# Redesigning a minibinder for phosphoglycerate mutase

The target is 2,3-diphosphoglycerate-dependent phosphoglycerate mutase from Vibrionaceae.

Target sequence: MTTTHIELLRHGLPEGEACFRGHTDFLLTAEGLNQMRSAVNGGELPDVVLSSPLLRCRKFALEYSEQSGCPLVMNADFKEIHFGDWDGKPKQEIWDTQQEALTQFWASPWQNTPPNGETVESYDQRIESAWAAMLEEHKGKKILLVTHGGVMKQIIRQVLQLAKNEVYLQRLTIPYAAKIKITVYHDSDGKLWPELHWPT

Starting binder: MSERKRKIYLEGYLTLRAFIENPEFSKVMIKLVNGEELTEKEEKILKKNLREFFKEYGEEFLHLKPMRIMKKIADQ

This is the structural model for those sequences.
């Protein structure tokens, strides 16, 4: 029986205007990198770092692991949602040309998907699977997971067992370089007991 | 194969598969993680994909022990 400690870290400010930032590999700004450095400054070193391979996450993760000596593993299942045809495009462009589809997506994201995009169901499932595999492989360790705002919302939904709807997506605000702590107690039957911790 | 060596190969595999989308390479890497011996053909598949990866990404990952081990394999 043991407890796994996970800190979730959202990447810092990325380059560019308001875009659908899914799998398109936007750079992390110098300001964004500094935000992430400040977020981990003075904290305890993790036993392992996991990161989305997307550049806005891996840029910091590679720097952090090099300076700290912590092991680092890339995990593609912690990438942001793929926005399909919208991926990488300015939100204003999609509003101007596909307003009805965009409105439907924002209002009911579990039922509406950007053209050629990843469904929220598929996105949630790959994150659930990656989360479970991570907990098993690194059981009892301290993990830093460098990822995206959308991924963190899905993890929070899972941990708090929130309904599969738009509400948590719209009401959770996760700033750039935000850090959230989750602990997971592994009981003698192998059941997992997650807790979301409020920063102090 | 030791638990430490298995973890090193697993960490290398997970990182590499984030950038290499090749089912034959993935099968070969899984054999390494499980401590299985590779055939000569499998070694060629492994080395070819590793060389291509390090050609593209250079030294970006080489502070990581699993990636240094993969680089040594590529260079053999």
């Amino acid at each position: 029986m043991t407890t796994t400690h996970i800190e979730l870290l959202r990447h810092g400010l990325p380059e560019g205007e308001a875009c659908f930032r899914g799998h398109t590999d936007f750079l992390l700004t110098a300001e964004g990198l500094n935000q992430m450095r400040s977020a981990v400054n003075g904290g305890e070193l993790p036993d392992v770092v996991l990161s989305s391979p997307l550049l806005r996450c891996r840029k910091f993760a590679l720097e952090y692991s090099e300076q700290s000596g912590c092991p680092l593993v890339m995990n593609a299942d912690f990438k942001e949602i793929h926005f399909g045809d919208w991926d990488g495009k300015p939100k204003q462009e999609i509003w101007d040309t596909q307003q009805e589809a965009l409105t439907q997506f924002w209002a009911s994201p579990w039922q509406n998907t950007p053209p050629n995009g990843e469904t929220v169901e598929s996105y949630d499932q790959r994150i659930e699977s990656a989360w479970a595999a991570m907990l098993e492989e690194h059981k009892g360790k301290k993990i830093l997971l460098v990822t995206h705002g959308g991924v963190m919302k899905q993890i929070i939904r899972q941990v708090l067992q929130l309904a599969k709807n738009e509400v948590y997506l719209q009401r959770l605000t996760i700033p750039y370089a935000a850090k959230i702590k989750i602990t997971v107690y592994h009981d003698s039957d192998g059941k997992l007991w997650p807790e979301l911790h409020w920063p102090t | 194969m030791s638990e430490r060596k298995r973890k090193i190969y697993l960490e290398g595999y997970l990182t590499l598969r984030a950038f290499i989308e090749n089912p034959e390479f993935s099968k070969v890497m899984i054999k390494l993680v499980n401590g299985e011996e590779l055939t000569e053909k499998e070694e060629k598949i492994l080395k070819k994909n590793l060389r291509e990866f390090f050609k593209e990404y250079g030294e970006e990952f080489l502070h990581l022990k699993p990636m240094r081990i993969m680089k040594k394999i590529a260079d053999q």

All structures, and all verdicts on whether binding rises, falls or holds, are computed rather than measured.

Step 1. R6H and Y57D replace the binder's Arg6 and Tyr57, which graze target Glu137 and Arg58, respectively. The pair is predicted to make it bind far worse. Neither new residue keeps a steady contact. Such faint contacts hardly explain so large a loss.

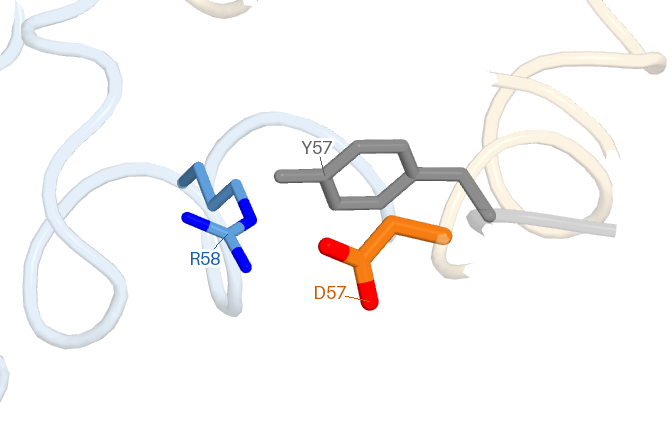
Y57D near target Arg58, with the old side chain gray, the new one orange and the target blue. Each close-up shows one of several predicted models, with close polar atoms joined by dashes; the text goes by what most predictions agree on, which may be fewer bonds.

Step 2. A18M, H63R and L64F alter the starting binder's first helix and a loop. Ala18 rests on target Pro53 and Leu64 on target Leu72, while His63 hydrogen-bonds to the target's Ser65 and Leu62 backbone. The model suggests much lower affinity. No reliable bound arrangement emerges, perhaps because larger side chains crowd the interface.

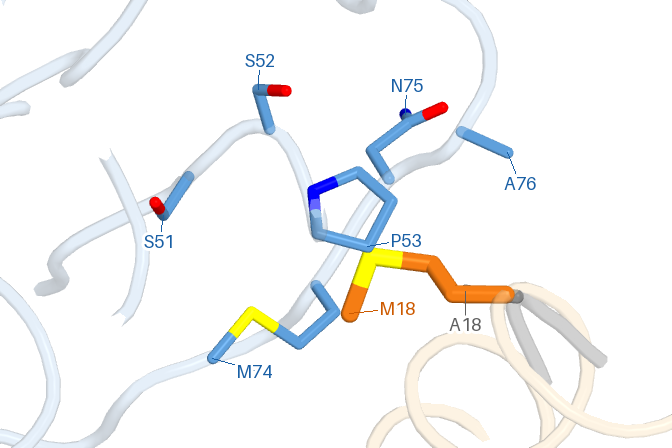
A18M overlaid on the earlier pose, near target Pro53, Met74 and Ala76.

Step 3. L14S, F19L and L64M change binder Leu14, which meets target Val73; Phe19, which lies against target Pro53, Arg58 and Met74; and Leu64, on target Leu72. Our calculations indicate that they strongly disfavor complex formation. The binder's placement becomes uncertain, plausibly because serine and leucine offer less nonpolar surface than their predecessors.

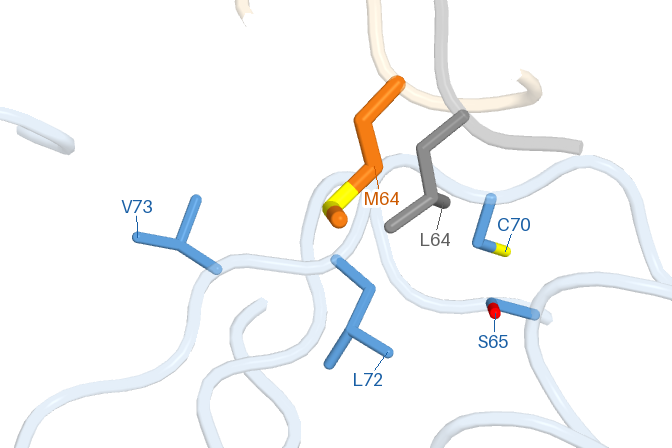
L64M overlaid on the earlier pose, near target Ser65 and Leu72.

Step 4. K7H, Y57Q and H63W replace binder Lys7, near the target's similarly charged Lys141; Tyr57, at the edge of target Arg58; and His63, nestled against target Leu62, Ser65 and Glu66. These should, by prediction, make the design bind far worse. Its new contacts are unresolved, though tryptophan may be too bulky to reproduce histidine's hydrogen bonds.

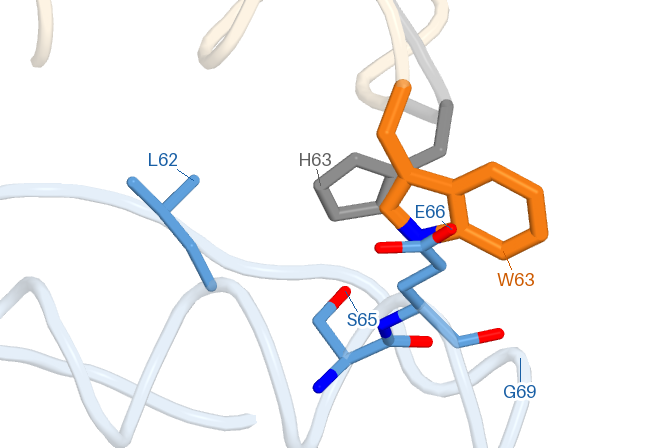
H63W beside target Leu62, Ser65 and Glu66.

Step 5. I8L and E11A change binder Ile8, which has no steady target contact, and Glu11, which leans on target Val73. The model puts affinity far lower than before. Leu8 gains no partner, and Ala11 only brushes Val73. Either lost packing or a disturbed binder helix could be responsible.

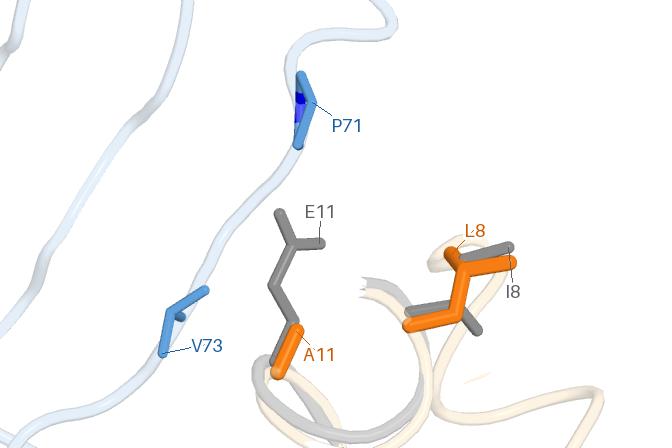
E11A and I8L with target Pro71 and Val73.

Step 6. T15Y, F19S and E60L replace binder Thr15, hydrogen-bonded to the target's Met74 backbone; Phe19, also against Met74; and Glu60, salt-bridged to target Arg58. Our calculations weigh heavily against this complex. They give no dependable structure, but serine cannot fill a ring's space and leucine cannot form a salt bridge, so both may contribute.

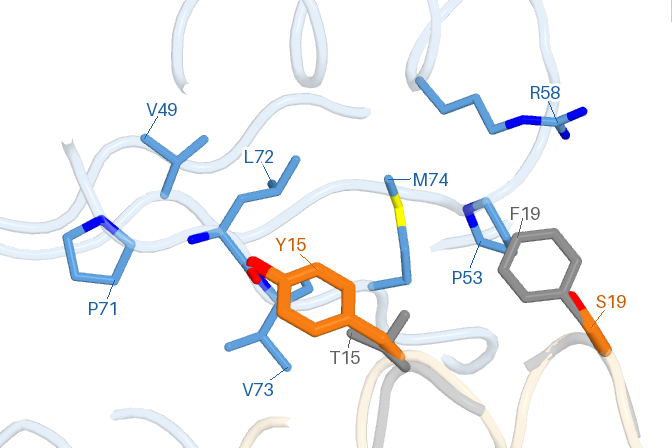
T15Y and F19S overlaid on the earlier pose, near target Pro53, Arg58 and Met74.

Step 7. R17E, F19H and E60L alter binder Arg17, which skims target Asp77, along with Phe19 and Glu60, both touching target Arg58. Together they are expected to make binding far worse. The docking is uncertain. Glutamate may repel Asp77, and histidine may be too polar for phenylalanine's site.

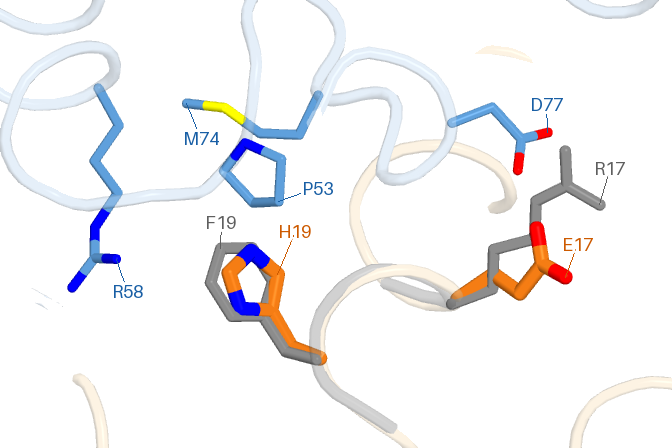
F19H and R17E overlaid on the earlier pose, near target Arg58, Met74 and Asp77.

Step 8. L14M and F19L swap the binder's contacts with target Val73 and the Pro53 patch for other hydrophobic residues. The model suggests they leave affinity far lower. No convincing fit appears, so shape probably matters as well as oiliness at one or both positions.

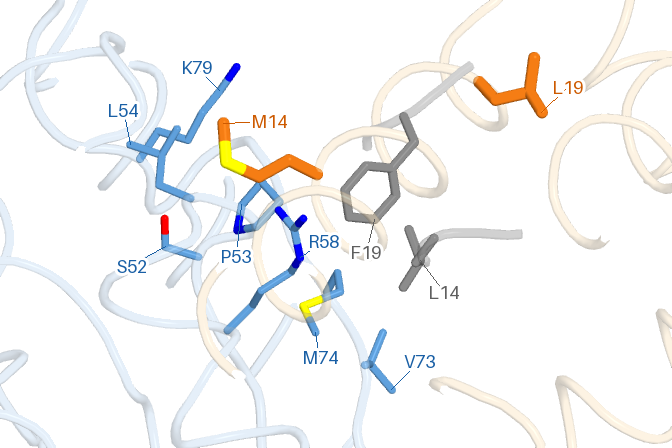
F19L and L14M overlaid on the earlier pose, near target Pro53, Val73 and Met74.

Step 9. K7N and E11Q neutralize binder Lys7, near target Lys141, and Glu11, on target Val73. Our calculations indicate that this disfavors complex formation. Asn7 grazes target Glu137, and Gln11 still meets Val73. Removing the repulsion with Lys141 is apparently not enough to help this pair.

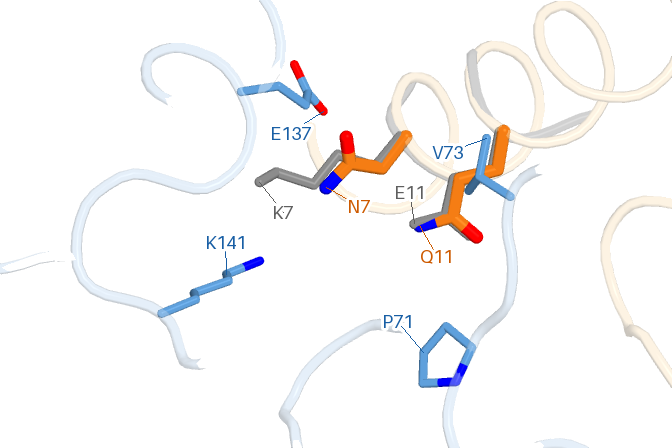
E11Q and K7N with target Val73, Glu137 and Lys141.

Step 10. K7R and E11A revisit the same binder residues, beside target Lys141 and Val73. They are predicted to make the design bind better, and it becomes the running best. Arg7 remains near Lys141 but hydrogen-bonds to the backbone of target Glu137, while Ala11 sits against Val73. Arginine's long reach and hydrogen-bond donors may explain the gain, although neither replacement is tested alone.

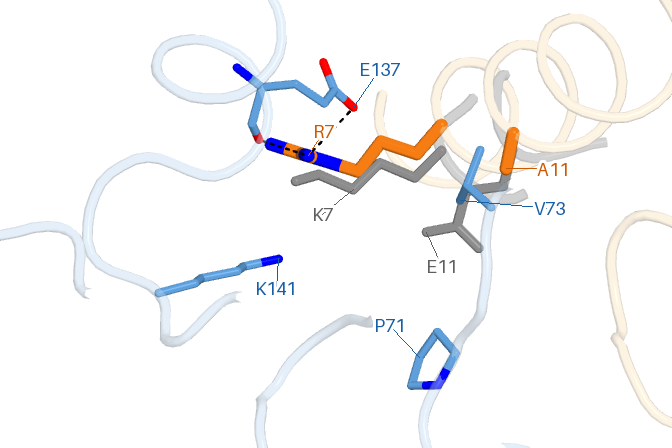
K7R and E11A with target Val73, Glu137 and Lys141.

Step 11. With K7R and E11A carried forward, E43K, H63L and L64S change binder Glu43, which lacks a steady partner, and the loop residues touching target Ser65 and Leu72. The model suggests affinity far below the running best. The binder cannot be placed reliably, possibly because the loop loses both side-chain hydrogen bonding and hydrophobic packing.

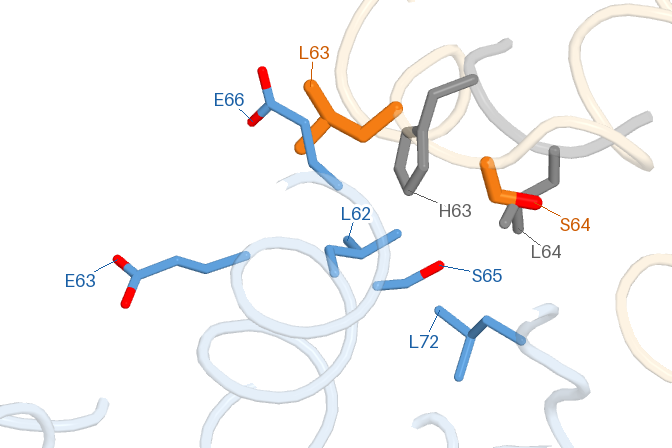
H63L and L64S beside target Leu62, Ser65 and Leu72.

Step 12. I8L and K65A replace binder Ile8 and Lys65, neither in steady contact with the target. Our calculations strongly disfavor the resulting complex. Neither new residue engages, but binder Ala18 picks up target Ala76 and binder His63 loses its hydrogen bond to target Ser65. The effect looks indirect. I8L also features in step 5, making it a suspect.

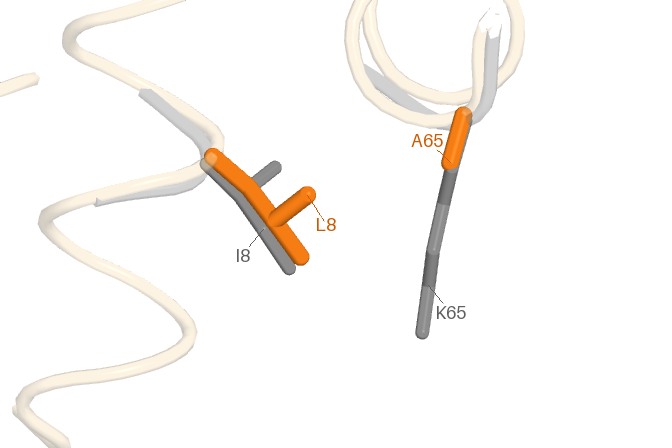
I8L and K65A, with no target residue near enough to draw.

Step 13. A11V, L14Y and F19W enlarge binder Ala11 and Leu14, both on target Val73, and Phe19, on the target's Pro53 patch. The prediction is a binder that binds far worse. No trustworthy arrangement is found, suggesting too little room for all this bulk.

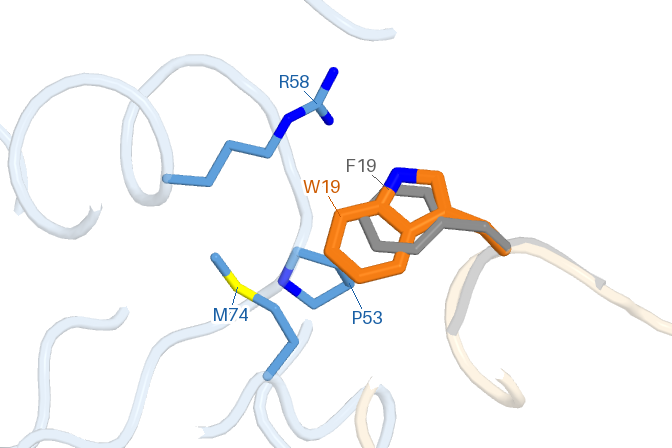
F19W overlaid on the earlier pose, near target Pro53, Arg58 and Met74.

Step 14. R7H and F19N replace binder Arg7, bonded to the target's Glu137 backbone, and Phe19, against target Pro53, Arg58 and Met74. Modelled affinity ends up much lower. The new contacts are unclear, but histidine may fall short of Glu137, and asparagine offers little nonpolar surface.

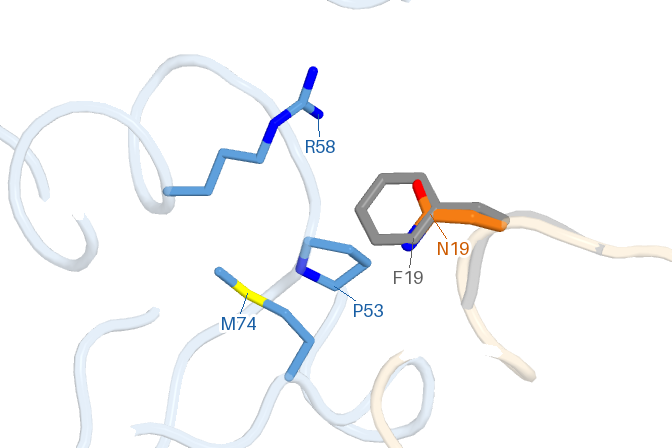
F19N overlaid on the earlier pose, near target Pro53, Arg58 and Met74.

Step 15. R7N, H63R and L64E change the binder residues touching target Glu137, Ser65 and Leu72, respectively. Our calculations indicate that complex formation becomes far less favorable. The binding geometry is unsettled; one likely cost is putting charged glutamate against nonpolar Leu72.

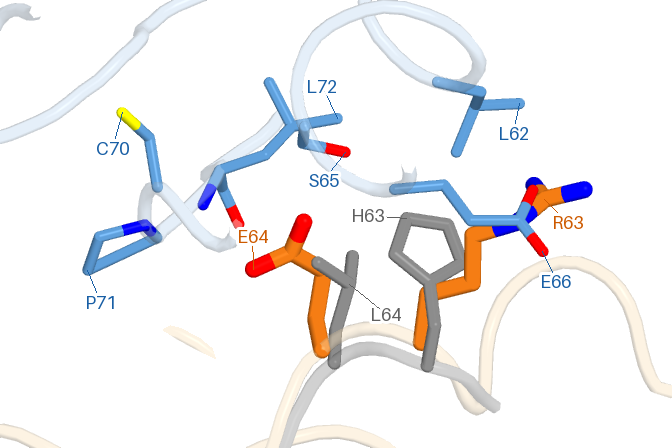
H63R and L64E overlaid on the earlier pose, near target Ser65, Glu66 and Leu72.

Step 16. G12A, S26D and E43K alter binder Gly12, Ser26 and Glu43, all in helices and without steady target contacts. They are predicted to make the design bind far better, giving a new running best. The new residues make no steady contacts either, and binder Arg17 loses a salt bridge to target Asp77, so contacts do not explain the gain. Alanine favors helices more than glycine does and may steady the binding helix, but its contribution is not isolated.

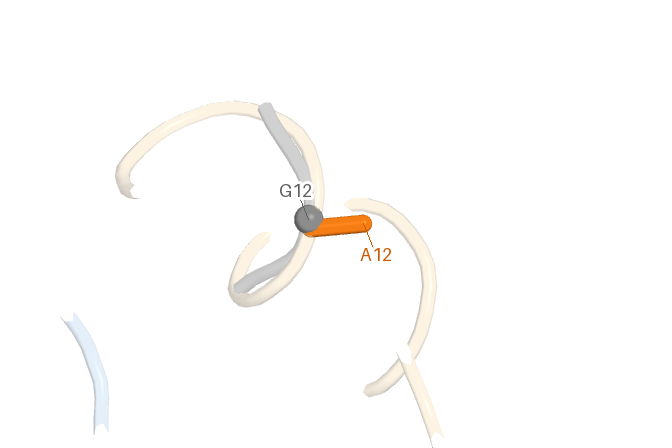
G12A, with no target residue near enough to draw.

Step 17. On that new background, L14I, F19V and F61W replace binder Leu14, on target Val73, and Phe19 and Phe61, which share target Met74. The model suggests sharply lower affinity. It cannot settle on a bound structure. Isoleucine and valine branch close to the backbone and may fit poorly, while tryptophan may crowd Met74.

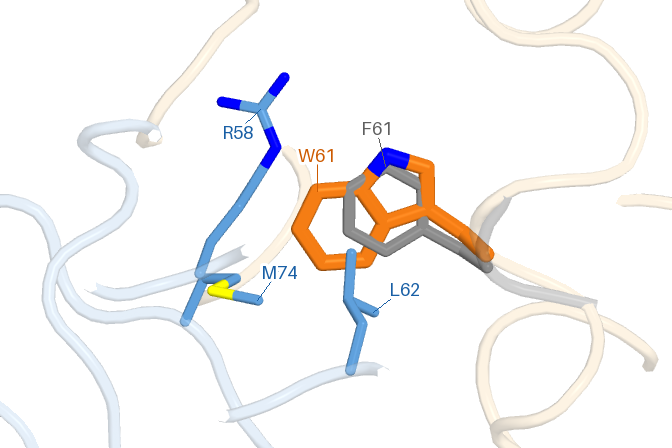
F61W overlaid on the earlier pose, near target Arg58, Leu62 and Met74.

Step 18. R6K, L14R and H63K change binder Arg6, now salt-bridged to target Glu137; Leu14, on target Val73; and His63, hydrogen-bonded to target Leu62 and Ser65. Our calculations indicate that they strongly disfavor binding. Arg14 keeps Val73 and forms a salt bridge with Glu137, Lys63 forms one with target Glu66, and binder Leu64 gains target Leu62. However, binder Lys6 and Leu10 lose touch with Glu137, and histidine's hydrogen bonds disappear. The new salt bridges apparently cannot repay those losses.

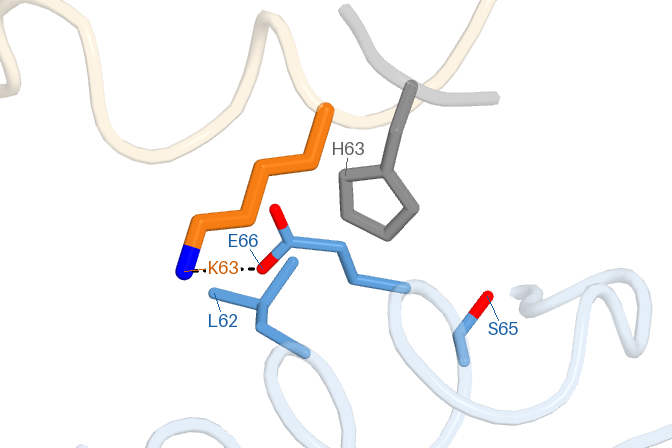
H63K beside target Leu62, Ser65 and Glu66.

The overall best design comes from step 16. It carries K7R, E11A, G12A, S26D and E43K, and is predicted to bind far better than the start.

Final binder: MSERKRRIYLAAYLTLRAFIENPEFDKVMIKLVNGEELTEKEKKILKKNLREFFKEYGEEFLHLKPMRIMKKIADQ

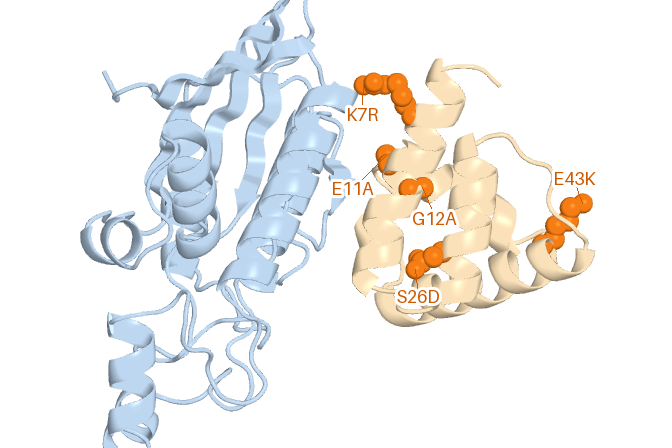
The final complex, with the target pale blue, the binder pale orange and changed side chains as orange spheres.

For this target, the predictions favor a closely fitted helix and loop. On the binder's helix, that means keeping Leu14 against target Val73, small Ala18 against Pro53, Thr15 bonded to the Met74 backbone, and aromatic Phe19 across Pro53, Arg58 and Met74. Arginines at binder positions 6 and 7 form salt bridges with target Glu137, with Leu10 packed alongside. In the binder's loop, acidic Glu60 pairs with target Arg58, hydrophobic Phe61 and Leu64 cover target Leu62, Met74 and Leu72, and His63 hydrogen-bonds to the target's Ser65 and Leu62 backbone.

The predictions argue against replacing binder Ile8, Leu14, Phe19, Glu60, His63 or Leu64, though each was only changed alongside others. They favor leaving the central contacts intact and adjusting the interface rim and the supporting helices.